The target is an iron-sulfur cluster loop protein from Chloroflexota.

Target sequence: MEETRAMKDLQKIAAQLLALNQQIDRRDMFPTLHPAAADLVLENPYAFCLATCLDRGTKAEVIWTIPYWLLQLLGHLDPFVIYGMQEASLASLIAQLPRKPRYTSDAPRTIREITTVIVEHFDGDASRIWKDRSAADVKATFQSVYGVGPGIANMAVLLIERTYGIRFSDLDHRYIDIKPDVHTMRVLYRLGVALAQNETQAINAAKRLNPDYPGEIDAPLWLIGRNWCVPGTPRCEECPLVNVCPQTYGG

Starting minibinder sequence: QEDVLEDAFGGRTEAERKALLIRFLNVFARRFPDGSGKSPEFEYFIEILRAIAGDNPEMRAIVDFAERDPEQFRAERDEAIARLRQ

Here is the predicted structure of the unmutated complex.
Amino acid sequence: MEETRAMKDLQKIAAQLLALNQQIDRRDMFPTLHPAAADLVLENPYAFCLATCLDRGTKAEVIWTIPYWLLQLLGHLDPFVIYGMQEASLASLIAQLPRKPRYTSDAPRTIREITTVIVEHFDGDASRIWKDRSAADVKATFQSVYGVGPGIANMAVLLIERTYGIRFSDLDHRYIDIKPDVHTMRVLYRLGVALAQNETQAINAAKRLNPDYPGEIDAPLWLIGRNWCVPGTPRCEECPLVNVCPQTYGG
Amino acid sequence: QEDVLEDAFGGRTEAERKALLIRFLNVFARRFPDGSGKSPEFEYFIEILRAIAGDNPEMRAIVDFAERDPEQFRAERDEAIARLRQ
Repeated sequence: MEETRAMKDLQKIAAQLLALNQQIDRRDMFPTLHPAAADLVLENPYAFCLATCLDRGTKAEVIWTIPYWLLQLLGHLDPFVIYGMQEASLASLIAQLPRKPRYTSDAPRTIREITTVIVEHFDGDASRIWKDRSAADVKATFQSVYGVGPGIANMAVLLIERTYGIRFSDLDHRYIDIKPDVHTMRVLYRLGVALAQNETQAINAAKRLNPDYPGEIDAPLWLIGRNWCVPGTPRCEECPLVNVCPQTYGG
Repeated sequence: QEDVLEDAFGGRTEAERKALLIRFLNVFARRFPDGSGKSPEFEYFIEILRAIAGDNPEMRAIVDFAERDPEQFRAERDEAIARLRQ
């Protein structure tokens, strides 16, 4: 029947997107970030936590580069040494950053408090914040830190899953949608799954493609739109979806 | 390096150094309950404690105790800390 064929076509598209997602270099999760800064936050959970706690109201590339600049200015990112630093010394470091967090006057206290949590409660190992712990516990831990509200804490949990490849059992991933942008909307439209290039249609298309975790295909959709399914004339012959795309838009 | 530790912990009053040492001793006791074979991590943590203690003989004596016998230090931690607060 036509509905069964349409479901099999959606399943083939979803399988290719999920397969691409497994091949994405984790640094591409931070596409505007300097490679060394991206490597630092991927490899050092303390650096990740520093950036996460400061991530409000400004460009992600500014915030997620801060641990790299702290490393350059200090010569280390040792949580035990930072734990013993005075807040005035931390304020002096923030003043020396090439680009500062939006809430510059709050940053020293935020850094001090997340560091205190990590040293006093997690033995100086920031990855223990989420190791064998629920998303609810992780959120509560981050929210105990000055300047960290529910929005930052919710984002931290999602970023931990993407960055470190874990999945919290107390999250209902069925309700985690993609965050549409012009790239993802165009790709979903050209695939014939979204009926128009708008946010509502893109979100619904992703739910149909991957109902167990719609947001899981956000990164591969974005990558396809950026590199192959570009505006104007797409590069369909090189596109990872070439074998499953109907190419109904003309090409 | 020692310069990094001096920069981090310098500019403090003796009361502030004692308070900081107490915080670090509590972390030490939890992290190294039996000395863990004097690992590089253990040796570095002792270096941190010494940097905080500076030239104060009471603080140095407690750090020497923690280094020599971490298990016994853990058992006597509250008493050692009480002496610092006098």

All structures and binding outcomes here are computational predictions, and none has been measured.

We begin with the starting design as our reference and make Ala8Ile in the binder's first helix. This mutant is predicted to bind more weakly. Ala8 only grazes the target's Val81, Gly84 and Met85. Isoleucine offers more hydrophobic surface, but its branch near the backbone may be awkward in this helix. The mutant has no reliable pose, so that remains a guess.

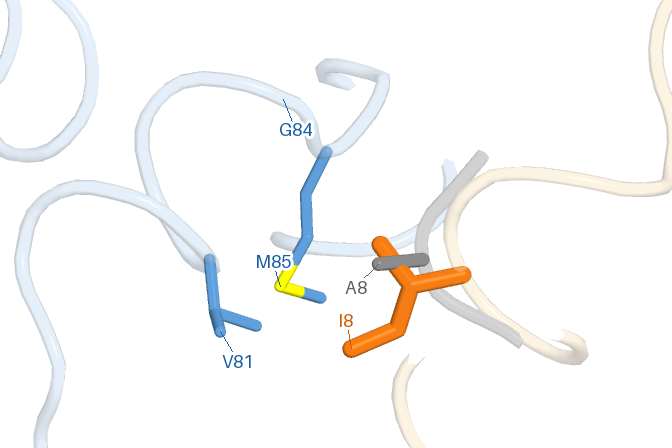
Ala8Ile is shown near the target's Val81, Gly84 and Met85, with the old side chain gray, the new one orange and target residues blue. In every panel, a dashed line is a polar contact in that particular model; a bond that most other predictions lack is treated as absent in the text.

With Ala8Leu, predicted affinity decreases sharply. Leucine suits helices better than isoleucine does, yet this complex cannot be placed with confidence either. Branching near the backbone is therefore not the whole story, and the light touch of alanine may simply suit this edge of the interface.

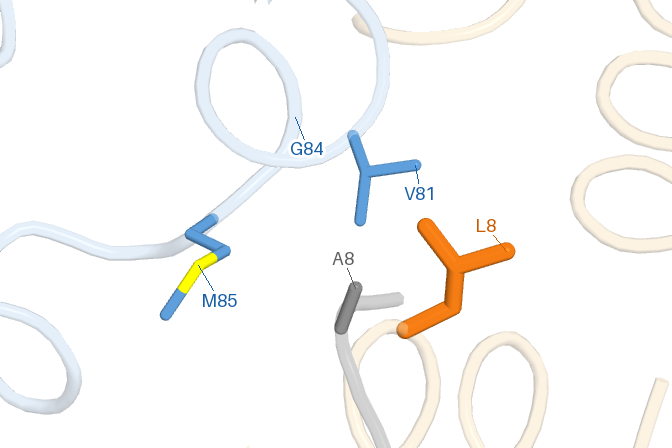
Ala8Leu is laid onto the reference pose beside the target's Val81, Gly84 and Met85.

One residue along, Phe9Tyr is predicted to weaken binding. The binder's Phe9 rests against the target's Gly84, where the lack of a side chain lets a ring approach the backbone. Tyrosine adds a hydroxyl, which could be costly to bury without a partner, although the model is too uncertain to show where it goes.

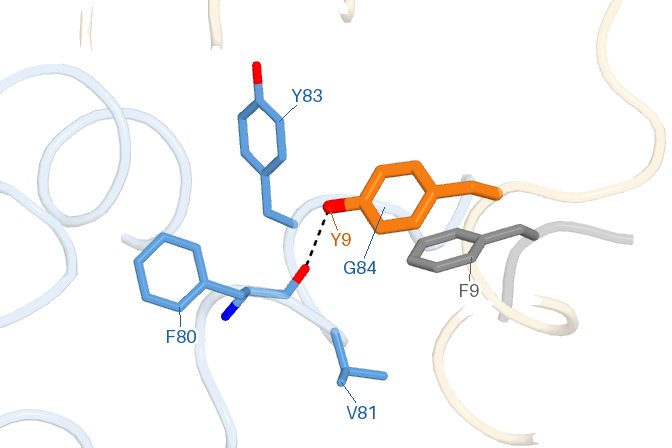
Phe9Tyr is shown with the target's Phe80, Val81, Tyr83 and Gly84.

Phe9Leu also ranks worse. Leucine keeps the position hydrophobic but gives up the flat ring, and no dependable pose emerges. Taken with the tyrosine result, this suggests that shape matters over the target's Gly84, as well as nonpolar character.

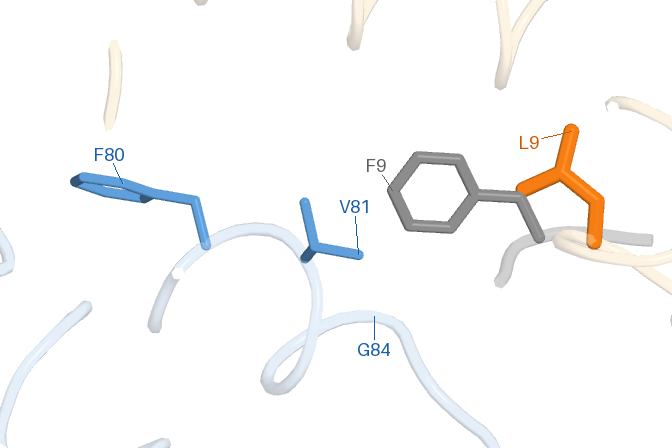
Phe9Leu is overlaid on the reference pose near the target's Phe80, Val81 and Gly84.

Now take Gly10Ala, which gives a poorer predicted binder. Gly10 sits in the loop after the binder's first helix and just brushes the target's Gln86. Glycine can adopt backbone angles that alanine finds difficult, so the methyl group may disturb the turn. With the mutant's placement unresolved, we cannot confirm that.

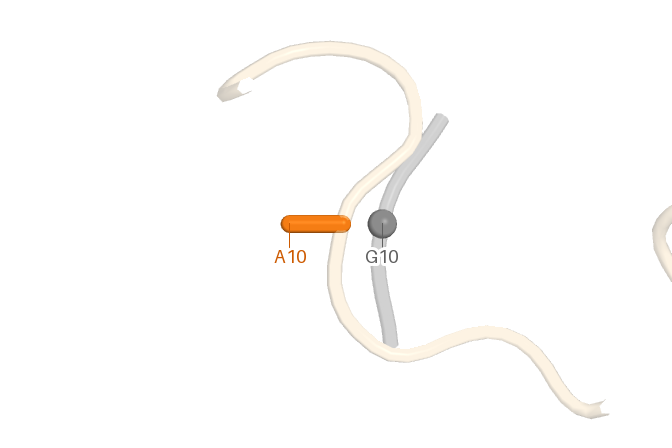
Gly10Ala is shown with no target residue close enough to draw.

The combination Leu5Met+Arg23Tyr+Val27Ile is predicted to bind more weakly. In the reference, Leu5 lightly touches the target's Val81. In the binder's second helix, Arg23 hydrogen bonds to and lies against the target's Tyr83, while Val27 meets the target's Val119 and Glu120. Losing the arginine's interactions is a plausible cost, but three mutations and an uncertain pose leave the cause open.

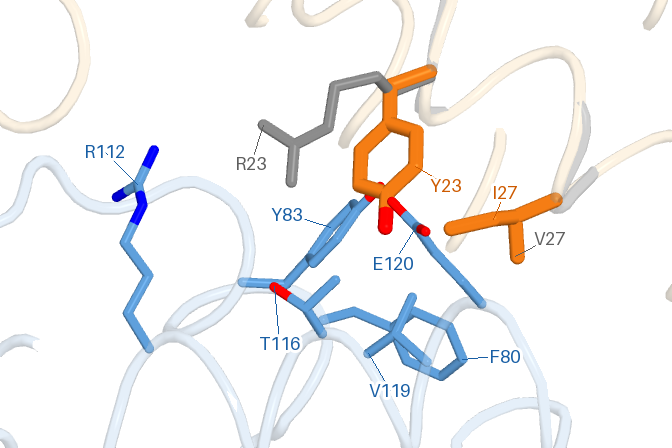
Arg23Tyr and Val27Ile are laid onto the reference pose with the target's Phe80, Tyr83, Arg112, Thr116, Val119 and Glu120.

Ala8Asn+Phe9Tyr+Arg30Val ranks far worse. It puts a polar amide at position 8 and repeats a mutation that was unfavorable alone. It also removes the binder's Arg30, which leans on the target's Glu120 and hydrogen bonds to its backbone, something a valine side chain cannot do. No trustworthy pose is available to apportion the loss.

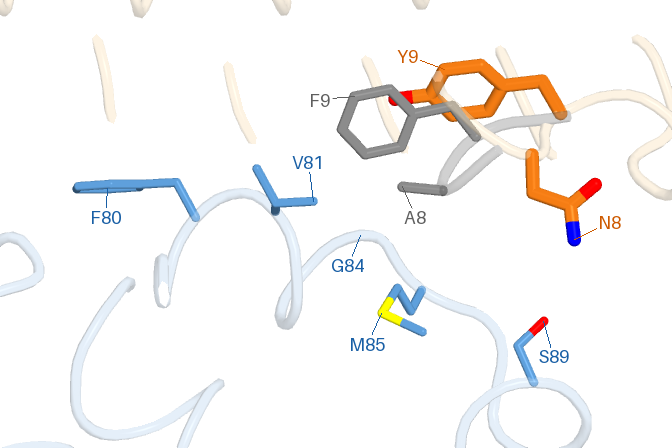
Ala8Asn and Phe9Tyr are superimposed on the reference pose beside the target's Phe80, Val81, Gly84, Met85 and Ser89.

Moving to the binder's third helix, predicted affinity decreases with Phe45Tyr. Phe45 packs against the target's Phe80, a nonpolar meeting of two aromatic side chains. An extra hydroxyl may crowd that contact or lack a hydrogen bonding partner, though the mutant's geometry is too doubtful to tell.

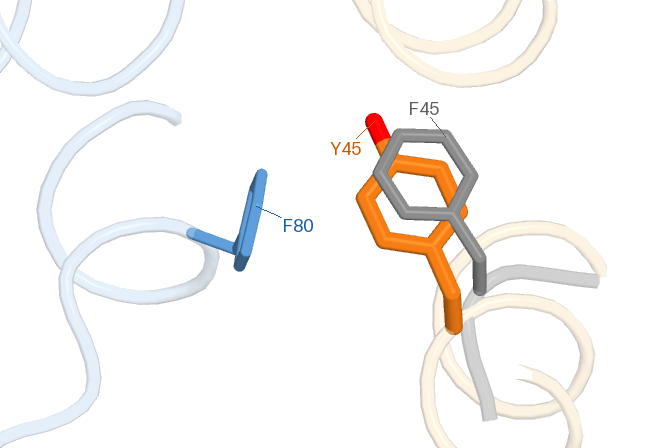
Phe45Tyr is shown next to the target's Phe80.

Ala8Leu+Tyr44Gln+Glu47Ala is a poorer predicted binder than the reference. In the third helix, Tyr44 hydrogen bonds to the target's Asp78, whereas Glu47 has no lasting contact with the target. Glutamine can donate a hydrogen bond too, but without a credible pose we cannot say whether it does. Ala8Leu was already unfavorable alone, so we learn little about its companions.

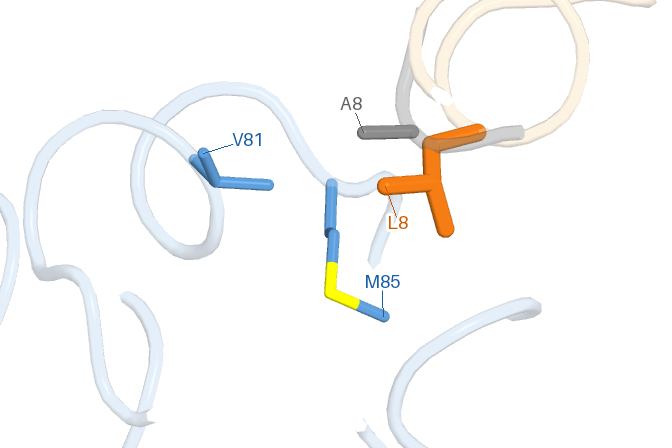
Ala8Leu is shown beside the target's Val81 and Met85.

Back in the first helix, Phe9Arg is predicted to weaken binding. A flexible, charged side chain replaces the ring covering the target's Gly84, and the placement again becomes uncertain. Tyrosine, leucine and arginine all fall short here, which points to a preference for a flat, wholly nonpolar ring.

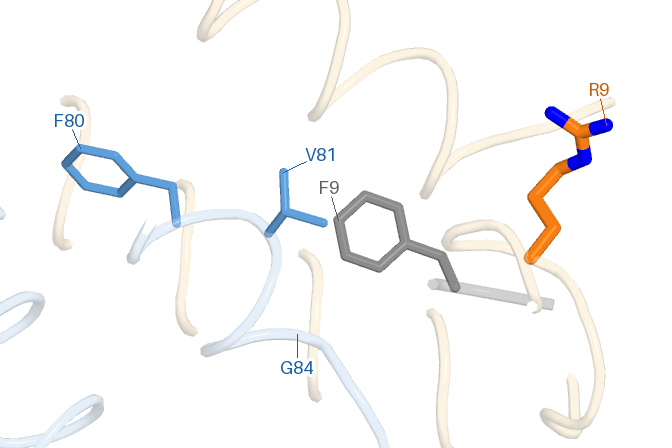
Phe9Arg is laid onto the reference pose near the target's Phe80, Val81 and Gly84.

Arg23Trp is predicted to bind much more weakly. The binder's Arg23 lies close to the target's Arg112, so removing its positive charge might seem attractive. But it also provides that hydrogen bond and packing with the target's Tyr83. The mutant yields no firm pose, and my inference is that a bulky, rigid ring cannot reproduce what the flexible arginine does.

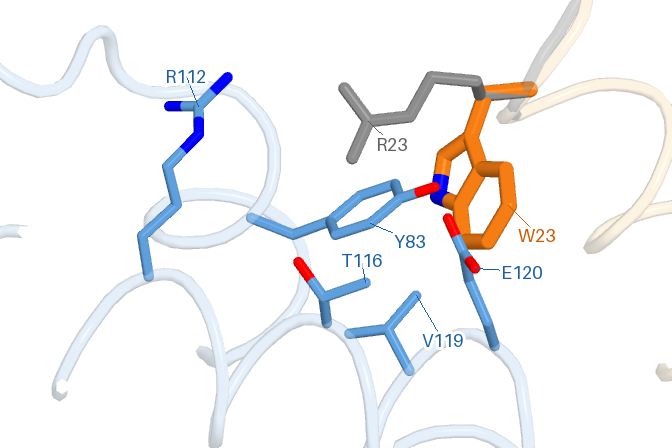
Arg23Trp is overlaid on the reference pose with the target's Tyr83, Arg112, Thr116, Val119 and Glu120.

Ala8Leu+Val27Ile+Phe45Met ranks worse. All three positions stay hydrophobic, but the side chain facing the target's Val119 grows, and a flexible methionine replaces the ring against the target's Phe80. The arrangement of the complex is unclear, and Ala8Leu could account for the decline by itself.

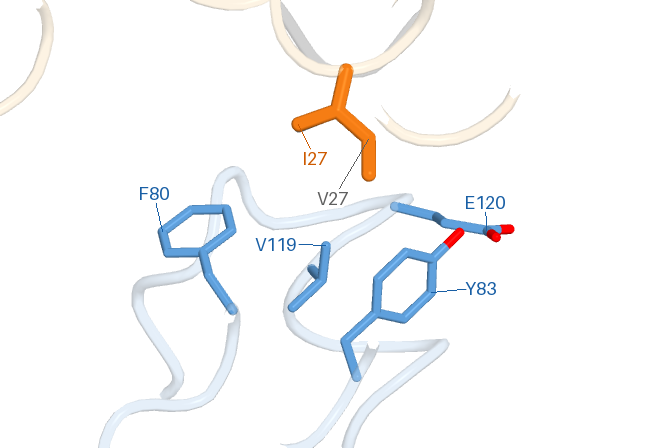
Val27Ile is shown with the target's Phe80, Tyr83, Val119 and Glu120.

Glu47Ala on its own is predicted to strengthen binding. Neither glutamate nor alanine makes a persistent target contact here, and the binder's Arg30 even loses its packing against the target's Glu120, so the contacts do not explain the gain. Alanine may favor the helix, or removing a negative charge may help indirectly. This mutant becomes the reference, and we carry Ala47 forward.

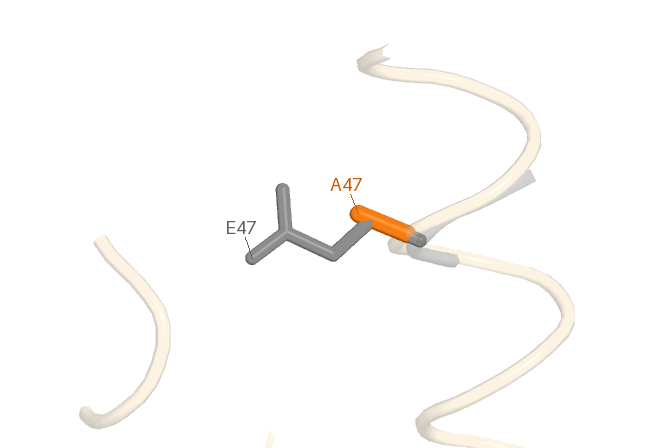
Glu47Ala is shown with no target residue near enough to appear.

With Val4Pro, predicted affinity decreases steeply. Val4, near the start of the binder's first helix, sits against the target's His76. Proline restricts the backbone and has no amide hydrogen, so it could shift how the helix begins. The mutant's pose is unreliable, and we keep valine for now.

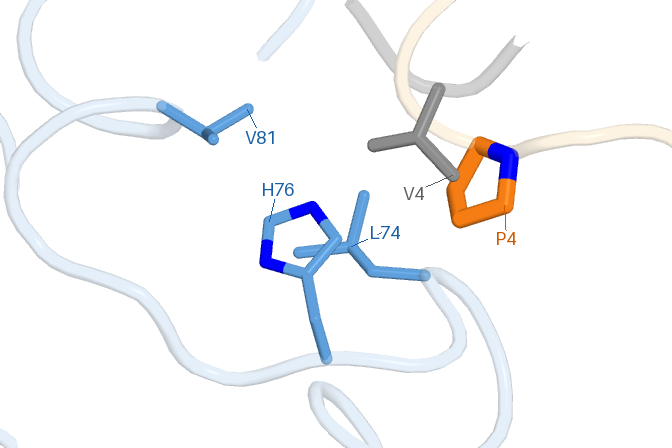
Val4Pro is shown near the target's Leu74, His76 and Val81.

Val4Pro+Phe24Tyr+Val27Ile is predicted to bind much more tightly. In the second helix, Phe24 lay against the target's Phe80, Tyr83 and Gly84. Tyr24 keeps the packing with Tyr83 and Gly84 and adds hydrogen bonds to the backbone of Phe80 and Gly84. Ile27 retains valine's contact with the target's Val119 and also reaches Tyr83. Pro4 only skims the target's His76 and Val81, while the binder's Leu5 now settles against Val81.

It is tempting to credit Tyr24, because its hydroxyl finds backbone partners and the other two mutations have appeared only in poorer predicted binders. But Phe24Tyr is not tested alone, and the three may depend on each other. We carry all three into the new reference.

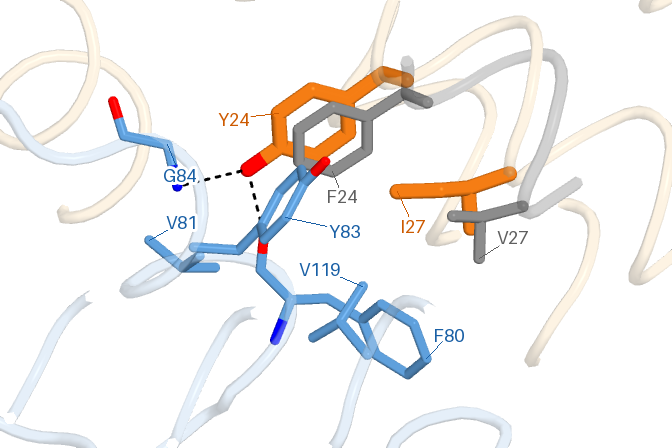
Phe24Tyr and Val27Ile are shown with the target's Phe80, Val81, Tyr83, Gly84 and Val119.

Next comes Tyr44His, and predicted affinity increases. Tyr44 both hydrogen bonded to the target's Asp78 and pressed against it. Histidine keeps the hydrogen bond without that packing, and the binder's Ile48 gains contact with the target's Phe80 and Val81. The smaller ring may let the third helix sit closer to this hydrophobic patch while still satisfying the aspartate. His44 joins the reference.

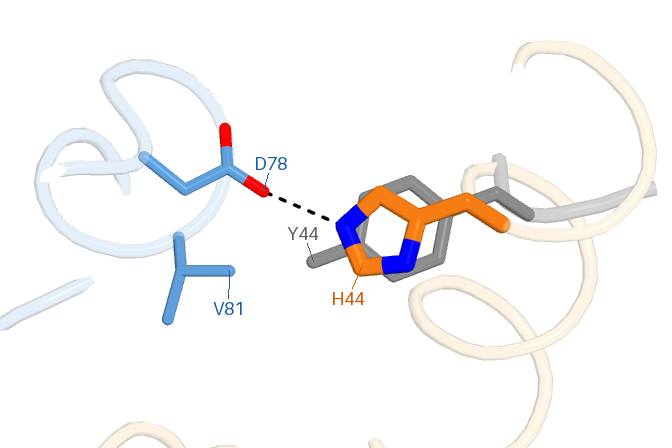
Tyr44His is shown beside the target's Asp78 and Val81.

Asp7Ile+Ala19Glu+Ile81Val leaves predicted affinity essentially unchanged. Asp7 had no stable target contact, and Ile7 only brushes the target's Met85 and Ser89. The binder's positions 19 and 81, in its second and fifth helices, engage the target neither before nor after. Its Arg30 hydrogen bonds to the backbone of the target's Glu120, with no evident net benefit. The reference stays as it is.

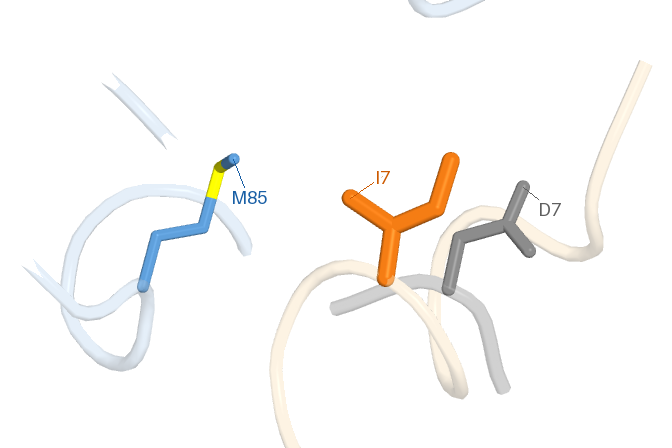
Asp7Ile is shown next to the target's Met85.

Asp7Ile+Ala8Leu+Ile52Val is predicted to bind more weakly. Here we can see the new contacts: Ile7 packs against the target's Met85, and Leu8 against its Val81 and Gly84, which alanine only grazed. Position 52, in the binder's third helix, has no regular target contact with either side chain. Added packing has not helped, and the contacts do not say why. Given its history, Ala8Leu is the likeliest cause, although it is not isolated here.

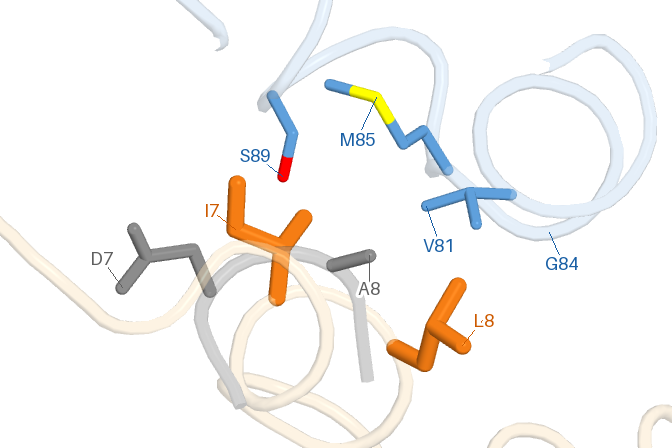
Ala8Leu and Asp7Ile are shown with the target's Val81, Gly84, Met85 and Ser89.

The best design overall is therefore the starting binder with Val4Pro+Phe24Tyr+Val27Ile+Tyr44His+Glu47Ala. It ranks far better than the start, and its interface is predicted with confidence.

Final sequence: QEDPLEDAFGGRTEAERKALLIRYLNIFARRFPDGSGKSPEFEHFIAILRAIAGDNPEMRAIVDFAERDPEQFRAERDEAIARLRQ

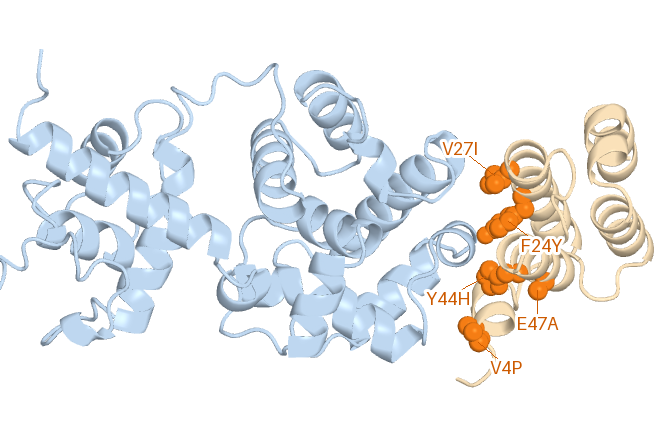
The whole final complex is shown with the target pale blue, the binder pale orange and side chains that differ from the start as orange spheres.

So what does this target want? The predictions favor close, mostly nonpolar coverage of its Phe80, Val81, Tyr83 and Gly84. On the binder, that means phenylalanine at 9 over Gly84, phenylalanine at 45 against Phe80, and aliphatic side chains at 5 and 48 against Val81. Tyrosine at 24 bonds to the target backbone, isoleucine at 27 spans the target's Tyr83 and Val119, and proline at 4 rests on its His76 in the final model. Those three are supported only as a set.

Around that core, the predictions favor polar side chains with specific partners. The binder's Arg23 hydrogen bonds to the target's Tyr83, Arg12 to the backbone of Gly84, and the compact His44 to Asp78. The binder's Arg31 lies against Phe80 and forms a salt bridge with Asp123, although Arg12 and Arg31 are untested by mutation. Away from direct contact, alanine is preferred to glutamate at 47.

The predictions argue against enlarging the binder's Ala8 or Gly10, replacing Phe9, putting an aromatic ring at 23, and introducing Pro4 by itself. They also disfavor tyrosine at 45, as at 9, which suggests adding a hydroxyl only where the target offers it a partner.